Designing an antibody against an archaeal DUF6884 protein

The target is a DUF6884 domain-containing protein from Archaea: MITIKVALVTACGAKKENTPQPAGKLYKSSRIRHLYRRSKELGLPFYILSAKYGLVNADTVIEPYDKVMTPERAAELLPQVREVIKNFDLIIFYKGGARKEYRELIEKACKETGTRLISFGYGNMGDIRNLDKILEGALYGI

The starting antibody Fv, numbered sequentially along each chain, is: VH: EVQLQQSGAELVRPGASVKLSCTASGFTFTDYSIHWVKQRPEQGLEWIGRIYARGGKTRYAPKFQDKATITADTSSNTAYLQLSSLTSEDTAVYYCTRPKSKKQEGFAYWGQGTTLTVSS VL: DIQMTQTTSSLSASLGDRVTISCRASQDISSNLNWYQQKPDGTVKLLIYYADVLESGVPSRFSGSGSGTDYSLTISNLEQEDIATYFCQQSQSFTLTFGGGTKVEIK

The two are predicted to dock like this:
Amino acid sequence: MITIKVALVTACGAKKENTPQPAGKLYKSSRIRHLYRRSKELGLPFYILSAKYGLVNADTVIEPYDKVMTPERAAELLPQVREVIKNFDLIIFYKGGARKEYRELIEKACKETGTRLISFGYGNMGDIRNLDKILEGALYGI
Amino acid sequence: EVQLQQSGAELVRPGASVKLSCTASGFTFTDYSIHWVKQRPEQGLEWIGRIYARGGKTRYAPKFQDKATITADTSSNTAYLQLSSLTSEDTAVYYCTRPKSKKQEGFAYWGQGTTLTVSS
Amino acid sequence: DIQMTQTTSSLSASLGDRVTISCRASQDISSNLNWYQQKPDGTVKLLIYYADVLESGVPSRFSGSGSGTDYSLTISNLEQEDIATYFCQQSQSFTLTFGGGTKVEIK
Repeated sequence: MITIKVALVTACGAKKENTPQPAGKLYKSSRIRHLYRRSKELGLPFYILSAKYGLVNADTVIEPYDKVMTPERAAELLPQVREVIKNFDLIIFYKGGARKEYRELIEKACKETGTRLISFGYGNMGDIRNLDKILEGALYGI
Repeated sequence: EVQLQQSGAELVRPGASVKLSCTASGFTFTDYSIHWVKQRPEQGLEWIGRIYARGGKTRYAPKFQDKATITADTSSNTAYLQLSSLTSEDTAVYYCTRPKSKKQEGFAYWGQGTTLTVSS
Repeated sequence: DIQMTQTTSSLSASLGDRVTISCRASQDISSNLNWYQQKPDGTVKLLIYYADVLESGVPSRFSGSGSGTDYSLTISNLEQEDIATYFCQQSQSFTLTFGGGTKVEIK
């Protein structure tokens, strides 16, 4: 048996709960909470790209914070993001709501580790309800 | 060495069906998808669909959903493309191809192509 | 479906020229872009994958660039054996699509 290793990734949100939460619940973002629920239903590892913590597992309890992803901050986080990304063959990135700095960071990390990146989401096109079909395509179609 | 050997040219009448073959060697057939690509005379390439032989999972481009049936025989390491209700629009060269790796980075291995002519 | 457009269908260039072939996607494909060479005899060869990674055995005069929706293939020093049609292809979506091709001739 040969199975490629896949993770789901999305960027963090601006509005946060006031207390430490699993990263998948910290953000007041219907996008992130929907992705978190779907990831659990599908048994799919889910990571959130945080301006403060880098690429963090959605189940990890983290503290609320106020930090902006600047190009300089993205460069600082790249080594940590690469270390997580290198464990996967494929990253499925939900790009809805992601500012340029987040998209460029994940793209660079994937190129540097030889990890393939497929993006979806935003504007009703590859919405989160289709994640099971996206995962199936990644595992069997390509 | 990875190889994809395709069946020979076919001349068929409109309304008939045809089944083209692609025999794989040099890799574990059940570990990779086999894709089919159509090229009409003096035209570009069109992706028809693919099969992942472990489990027989298929996917088709929408325009080929009712035209093409892709199957595989793991005992002979052979993928098949069946085309039904043939018309002159089906006259083309058909290629089978395989991705570079399990990460599906690009089609690195191509068969030699099979010419199908649909003529009355 | 993601439409791939190669606006130049054919071009003529001299031996030794630098040739650039453009490819545009109808939406962001996150560098999931491959380039193929098809010789006049029909033989198809992968040149570039992930937009800019050179396939093993492909001469270094070939290179790829681009991101988002806009991509290009460059041949830095055109040789006789480079007479072919060049296709881009995206693998971002479930339905794979090719550009219309750009035929390169030597003149």

All structures and binding effects here are computational predictions, not experimental measurements.

Q: In CDR-H3, heavy-chain P99 has no steady contact, while K103 touches target D89, G114 and R116. What do P99I and K103R do?

A: They are predicted to stabilize the complex, and both carry forward. The pose shifts, and I99 packs against target I142. R103 forms a salt bridge with target D89 and hydrogen bonds to F88 and T115, probably because arginine can donate in several directions.

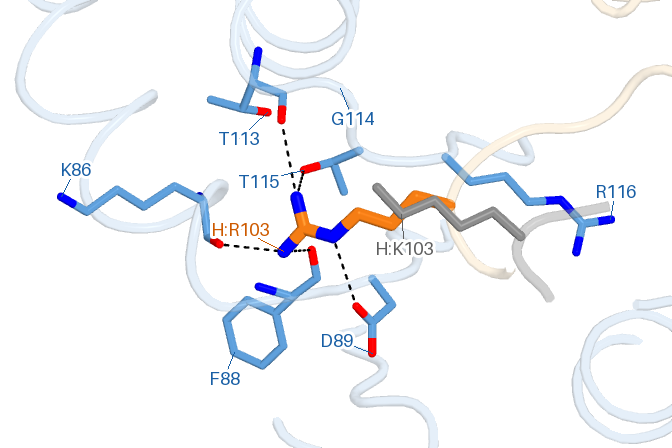
Heavy-chain K103R near target F88, D89 and T115, with the old side chain gray, the new one orange and target residues blue. In every panel, a dashed line is a polar contact in that particular model; the text follows the consensus of the predictions, so the two can differ.

Q: Heavy-chain R54 hydrogen-bonds to the target's M1 backbone, and light-chain Y50 rests on target K111 and L117. What if R54L and Y50L are made?

A: The pair is predicted to destabilize the complex. L54 loses its contact and L50 keeps only K111. Leucine's lack of polar groups or its shorter reach may be responsible.

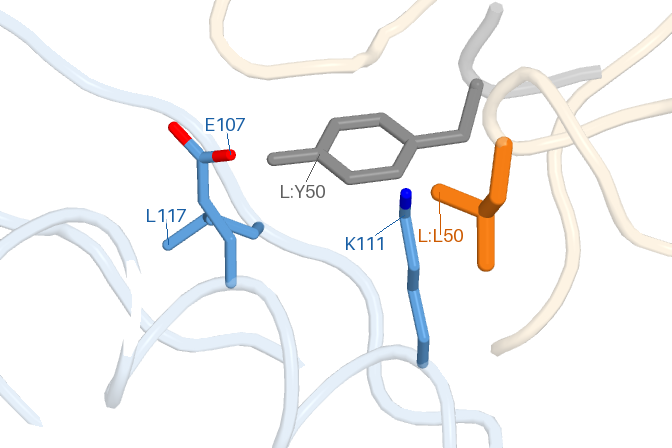
Light-chain Y50L near target K111 and L117.

Q: Heavy-chain E105 packs and pairs its charge with target R116, while light-chain L96 has no stable partner. How do E105P and L96Y fare?

A: Predicted to stabilize the complex, both join the best design so far. P105 still packs on R116, and Y96 hydrogen-bonds to the target's G141 backbone. Heavy-chain R50 also gains a salt bridge to target E136. These gains, perhaps with a stiffer loop, seem to outweigh the lost charge pair.

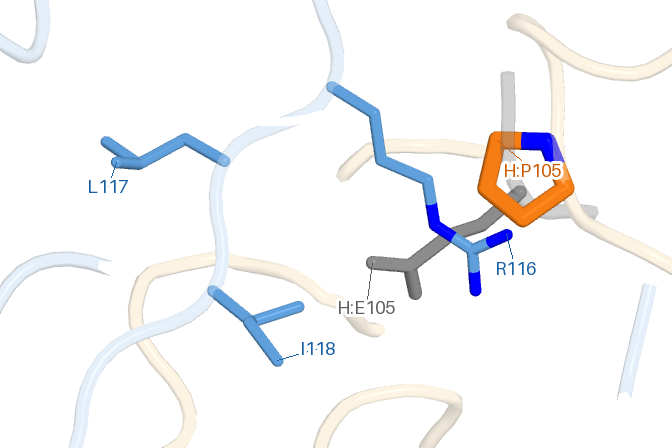
Heavy-chain E105P near target R116.

Q: Heavy-chain I99 touches target I142, and R103 bonds to target K86, F88, D89 and T115. What follows from I99P and R103S?

A: This design is predicted to destabilize the complex. P99 still meets I142, but S103 only grazes the target, making short, uncharged serine the likelier cause.

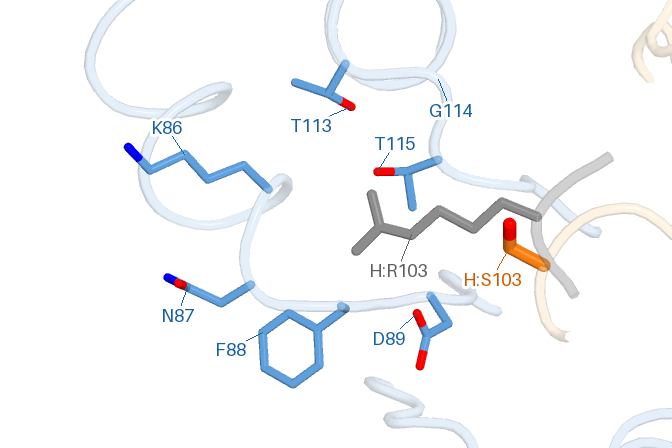
Heavy-chain R103S near target K86, F88, D89 and T115.

Q: Heavy-chain T58 brushes target E136, and light-chain D52 forms a salt bridge with target K111. What about T58W and D52P?

A: Predicted stability is about unchanged, and neither edit is kept. Neither new residue holds a contact, so the K111 bridge appears dispensable.

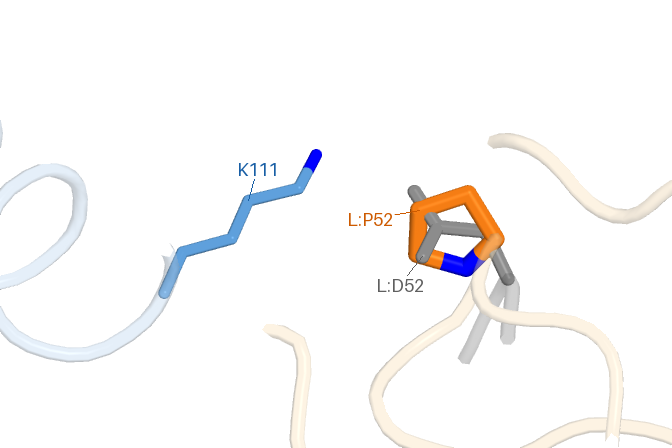
Light-chain D52P near target K111.

Q: Heavy-chain K57 lies against target Y140, while light-chain D28 pairs with target K95 and bonds to N124. What do K57D and D28P bring?

A: They are predicted to destabilize the complex severely. D57 retains Y140 but sits near the like charge of target E136, which loses its bridges to heavy-chain R50 and R59. P28 gives up the K95 bridge. Both repulsion and lost attraction probably contribute.

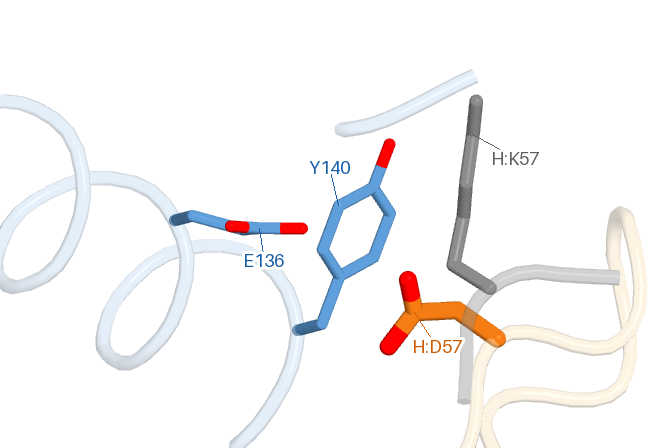
Heavy-chain K57D near target E136 and Y140.

Q: Heavy-chain R54 now packs on target M1, and I99 on target I142. How does the complex respond to R54K and I99M?

A: The edits are predicted to destabilize it. Both contacts survive, though heavy-chain S33 loses a hydrogen bond to I142. The contacts explain little here.

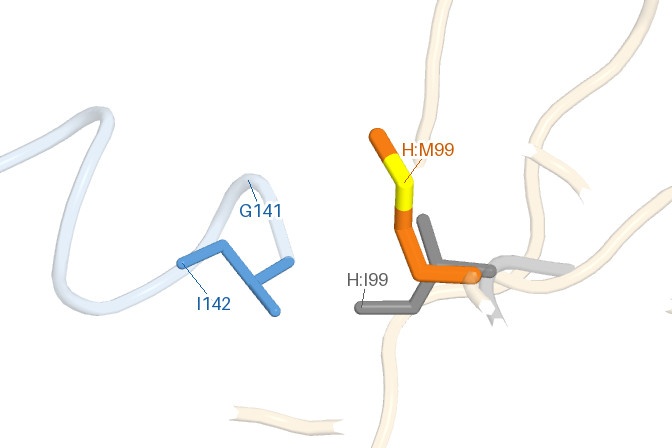
Heavy-chain I99M near target G141 and I142.

Q: Heavy-chain Y52 packs against target Y140, and P105 against target R116. What happens with Y52I and P105T?

A: A large destabilization is predicted. Both new residues keep those partners, but heavy-chain S33 loses its bond to Y140, and R50 loses target E136 and G141. Removing the aromatic ring or the rigid proline may unsettle the neighboring contacts.

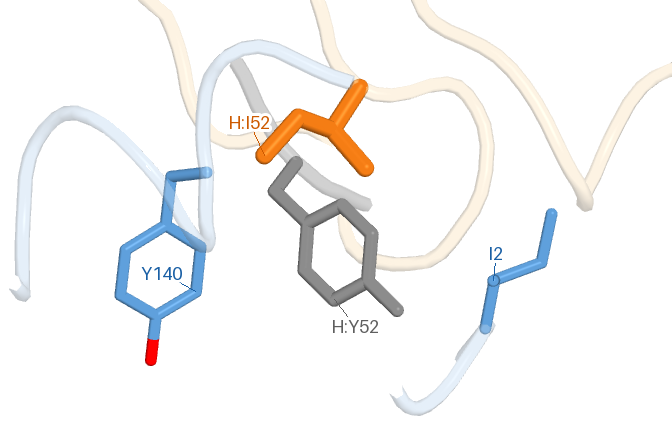
Heavy-chain Y52I near target I2 and Y140.

Q: Heavy-chain R54 touches target M1, while R59 bonds to the target's K133 backbone and pairs with E136. What do R54D and R59Q change?

A: Together they are predicted to destabilize the complex. D54 hydrogen-bonds to M1, but Q59 disengages and heavy-chain R50 also loses E136. That acidic site probably favors positive partners.

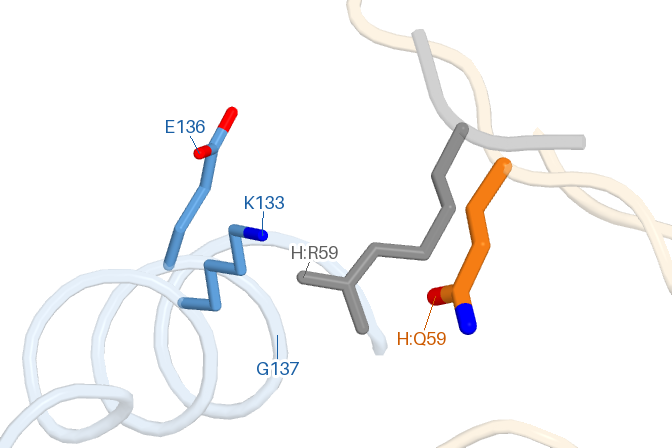
Heavy-chain R59Q near target K133 and E136.

Q: Heavy-chain R59 engages target K133 and E136, and R103 the region around target D89. How do R59Y and R103K compare?

A: The prediction is a less stable complex. Y59 makes no lasting contact, and K103 keeps the D89 bridge without arginine's hydrogen bonds. Either loss could account for it.

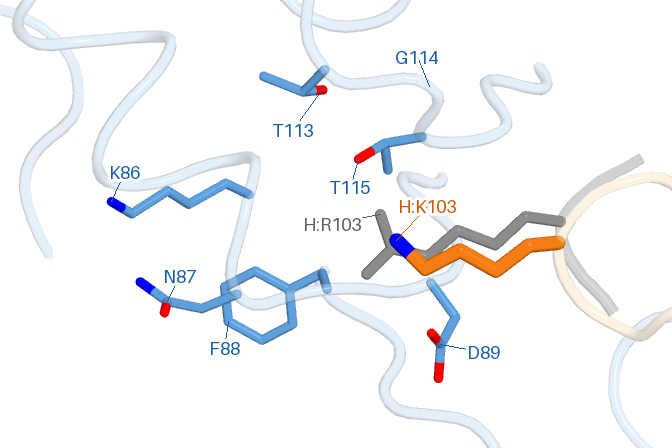
Heavy-chain R103K near target F88, D89 and T115.

Q: Heavy-chain S33 hydrogen-bonds to target Y140 and I142, K102 packs on target I2 and I4, and light-chain S93 skims target M125. What comes of S33G, K102F and S93V?

A: The trio is predicted to destabilize the complex. F102 spreads across target I4, D89, L90, R116 and I142, but G33 keeps only its backbone bond and V93 has no steady contact. Heavy-chain R50 also loses target E136. The added packing apparently cannot offset the polar losses.

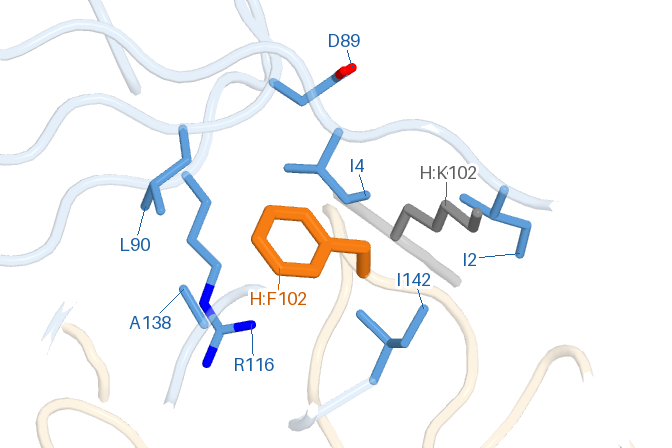
Heavy-chain K102F near target I2, I4, L90 and I142.

Q: Light-chain S30 lightly touches target S119, and Y96 bonds to target G141. What is the effect of S30H and Y96T?

A: Destabilization is predicted. H30 bonds to target K95 and packs on S119, but T96 loses contact, as does the bridge from heavy-chain R50 to target E136. Threonine may be too small to support this region.

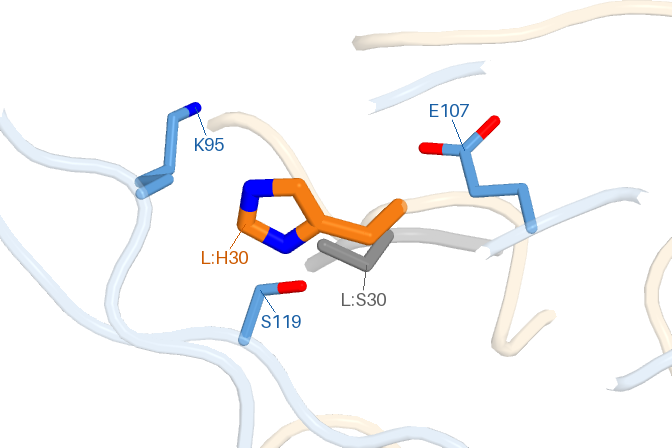
Light-chain S30H near target K95 and S119.

Q: Heavy-chain Y32 grazes target I142, R103 bonds around target D89, and light-chain Y96 reaches target G141. What if Y32N, R103K and Y96F are combined?

A: They are predicted to destabilize the complex sharply. N32 remains marginal, K103 holds only D89, and F96 has no hydroxyl for G141. Both salt bridges to target E136 vanish too, so the cost is probably shared.

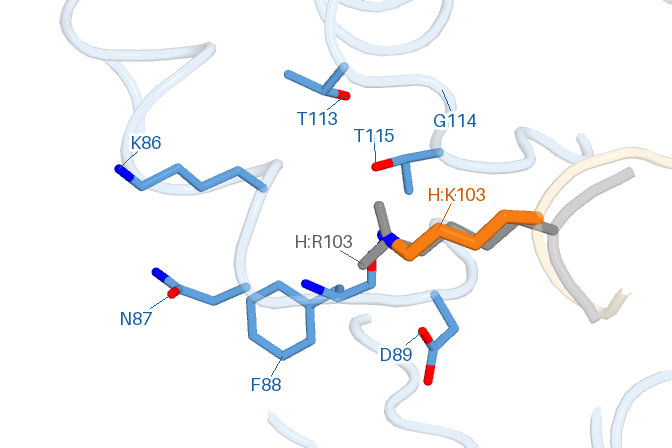
Heavy-chain R103K near target K86, F88 and D89.

Q: Light-chain Y50 now rests on target R116, and Y96 bonds to target G141. Where do Y50N and Y96F lead?

A: The complex is predicted to be about as stable, and the best design so far stays. N50 disengages and F96 only brushes G141. This suggests that Y50 contributes little and that the ring at 96 matters more than its hydroxyl.

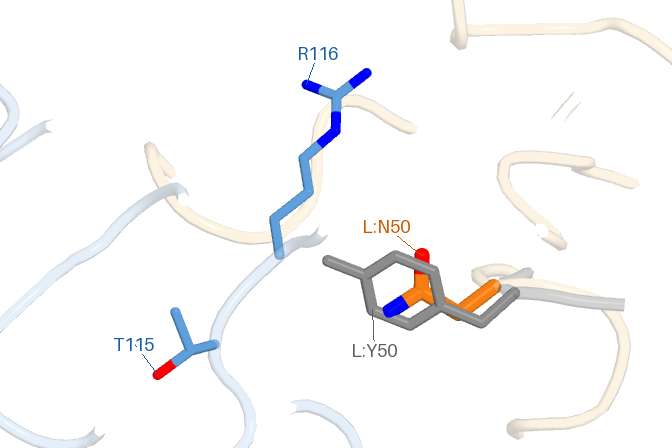
Light-chain Y50N near target T115 and R116.

Q: Heavy-chain Y52 meets target Y140. Light-chain D28 engages target K95 and N124, while Q92 packs on target I118, S119 and M125 and bonds to the S119 backbone. What do Y52F, D28T and Q92W do?

A: The set is predicted to destabilize the complex greatly. F52 keeps Y140, but T28 loses its polar links and W92 merely packs on S119. Those light-chain losses are plausible causes, though none is isolated.

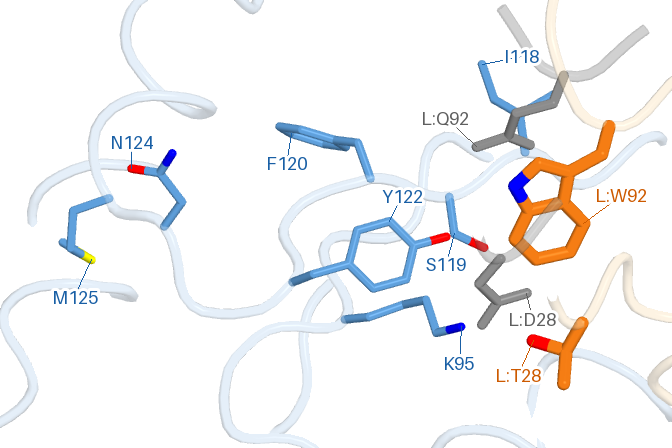
Light-chain Q92W and D28T near target K95, S119 and N124.

Q: Heavy-chain Y32 sits at the edge of target I142, and R103 bonds around target D89. How do Y32F and R103N perform?

A: This combination is predicted to destabilize the complex. F32 stays peripheral, while N103 only packs on D89. Asparagine probably lacks the reach and charge this site favors.

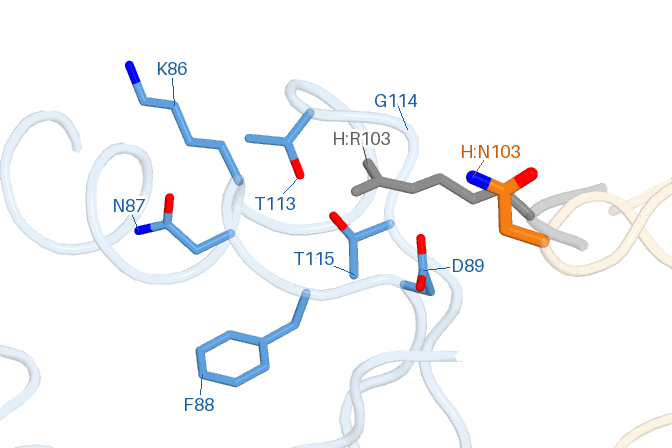
Heavy-chain R103N near target F88, D89 and T115.

Q: Heavy-chain A53 and G55 in CDR-H2, and light-chain E55, have no steady target contacts. What results from A53P, G55K and E55Q?

A: The edits are predicted to stabilize the complex and are all kept. K55 packs on target Y140, while P53 and Q55 remain out of contact. Heavy-chain H35 replaces S33 in bonding to target I142, and light-chain F94 gains target L90. Lysine's packing and a preorganized loop may both help.

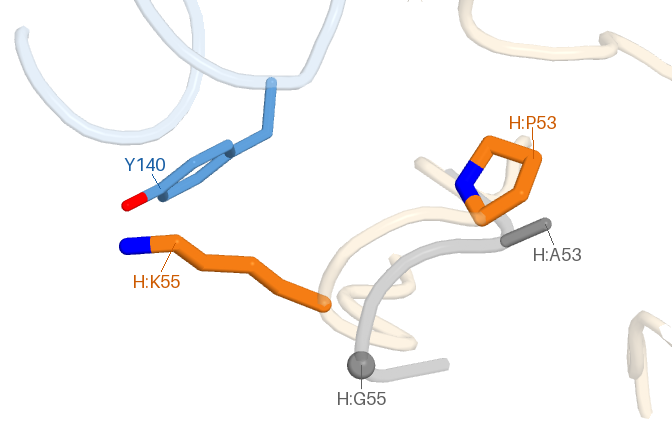
Heavy-chain G55K and A53P near target Y140.

This is the best design overall, predicted to form a far more stable complex than the start. It carries heavy-chain A53P, G55K, P99I, K103R and E105P, with light-chain E55Q and L96Y: VH: EVQLQQSGAELVRPGASVKLSCTASGFTFTDYSIHWVKQRPEQGLEWIGRIYPRKGKTRYAPKFQDKATITADTSSNTAYLQLSSLTSEDTAVYYCTRIKSKRQPGFAYWGQGTTLTVSS VL: DIQMTQTTSSLSASLGDRVTISCRASQDISSNLNWYQQKPDGTVKLLIYYADVLQSGVPSRFSGSGSGTDYSLTISNLEQEDIATYFCQQSQSFTYTFGGGTKVEIK

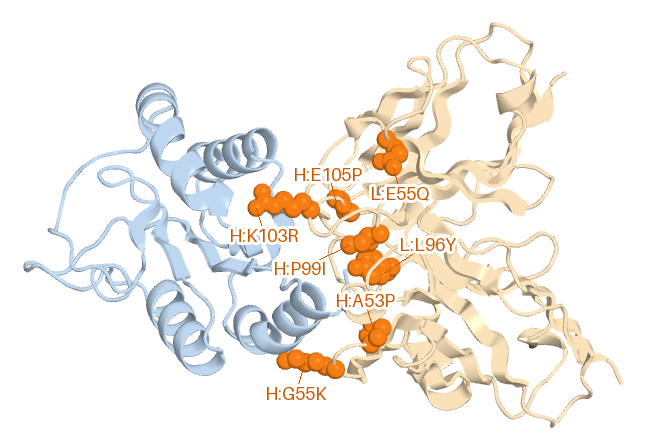
The final complex, with the target pale blue, the binder pale orange and side chains that differ from the start as orange spheres.

What does this target want? Since edits came in groups, each preference is an inference. The predictions favor arginine at heavy-chain 103, pairing with target D89 and bonding to the nearby backbone, and positive heavy-chain R50 and R59 facing target E136. Around target Y140 they favor heavy-chain Y52 and the long side chains of K55 and K57. Heavy-chain I99 packs on target I142, and P105 on target R116.

On the light chain, the predictions favor acidic D28 opposite target K95, Q92 bonding to the target's S119 backbone, F94 against the hydrophobic patch around target L90 and I118, and an aromatic ring at 96. Light-chain 50 and 52 appear more tolerant. The predictions argue against placing negative charge near target E136, shortening heavy-chain R103, or giving up polar contacts for extra bulk.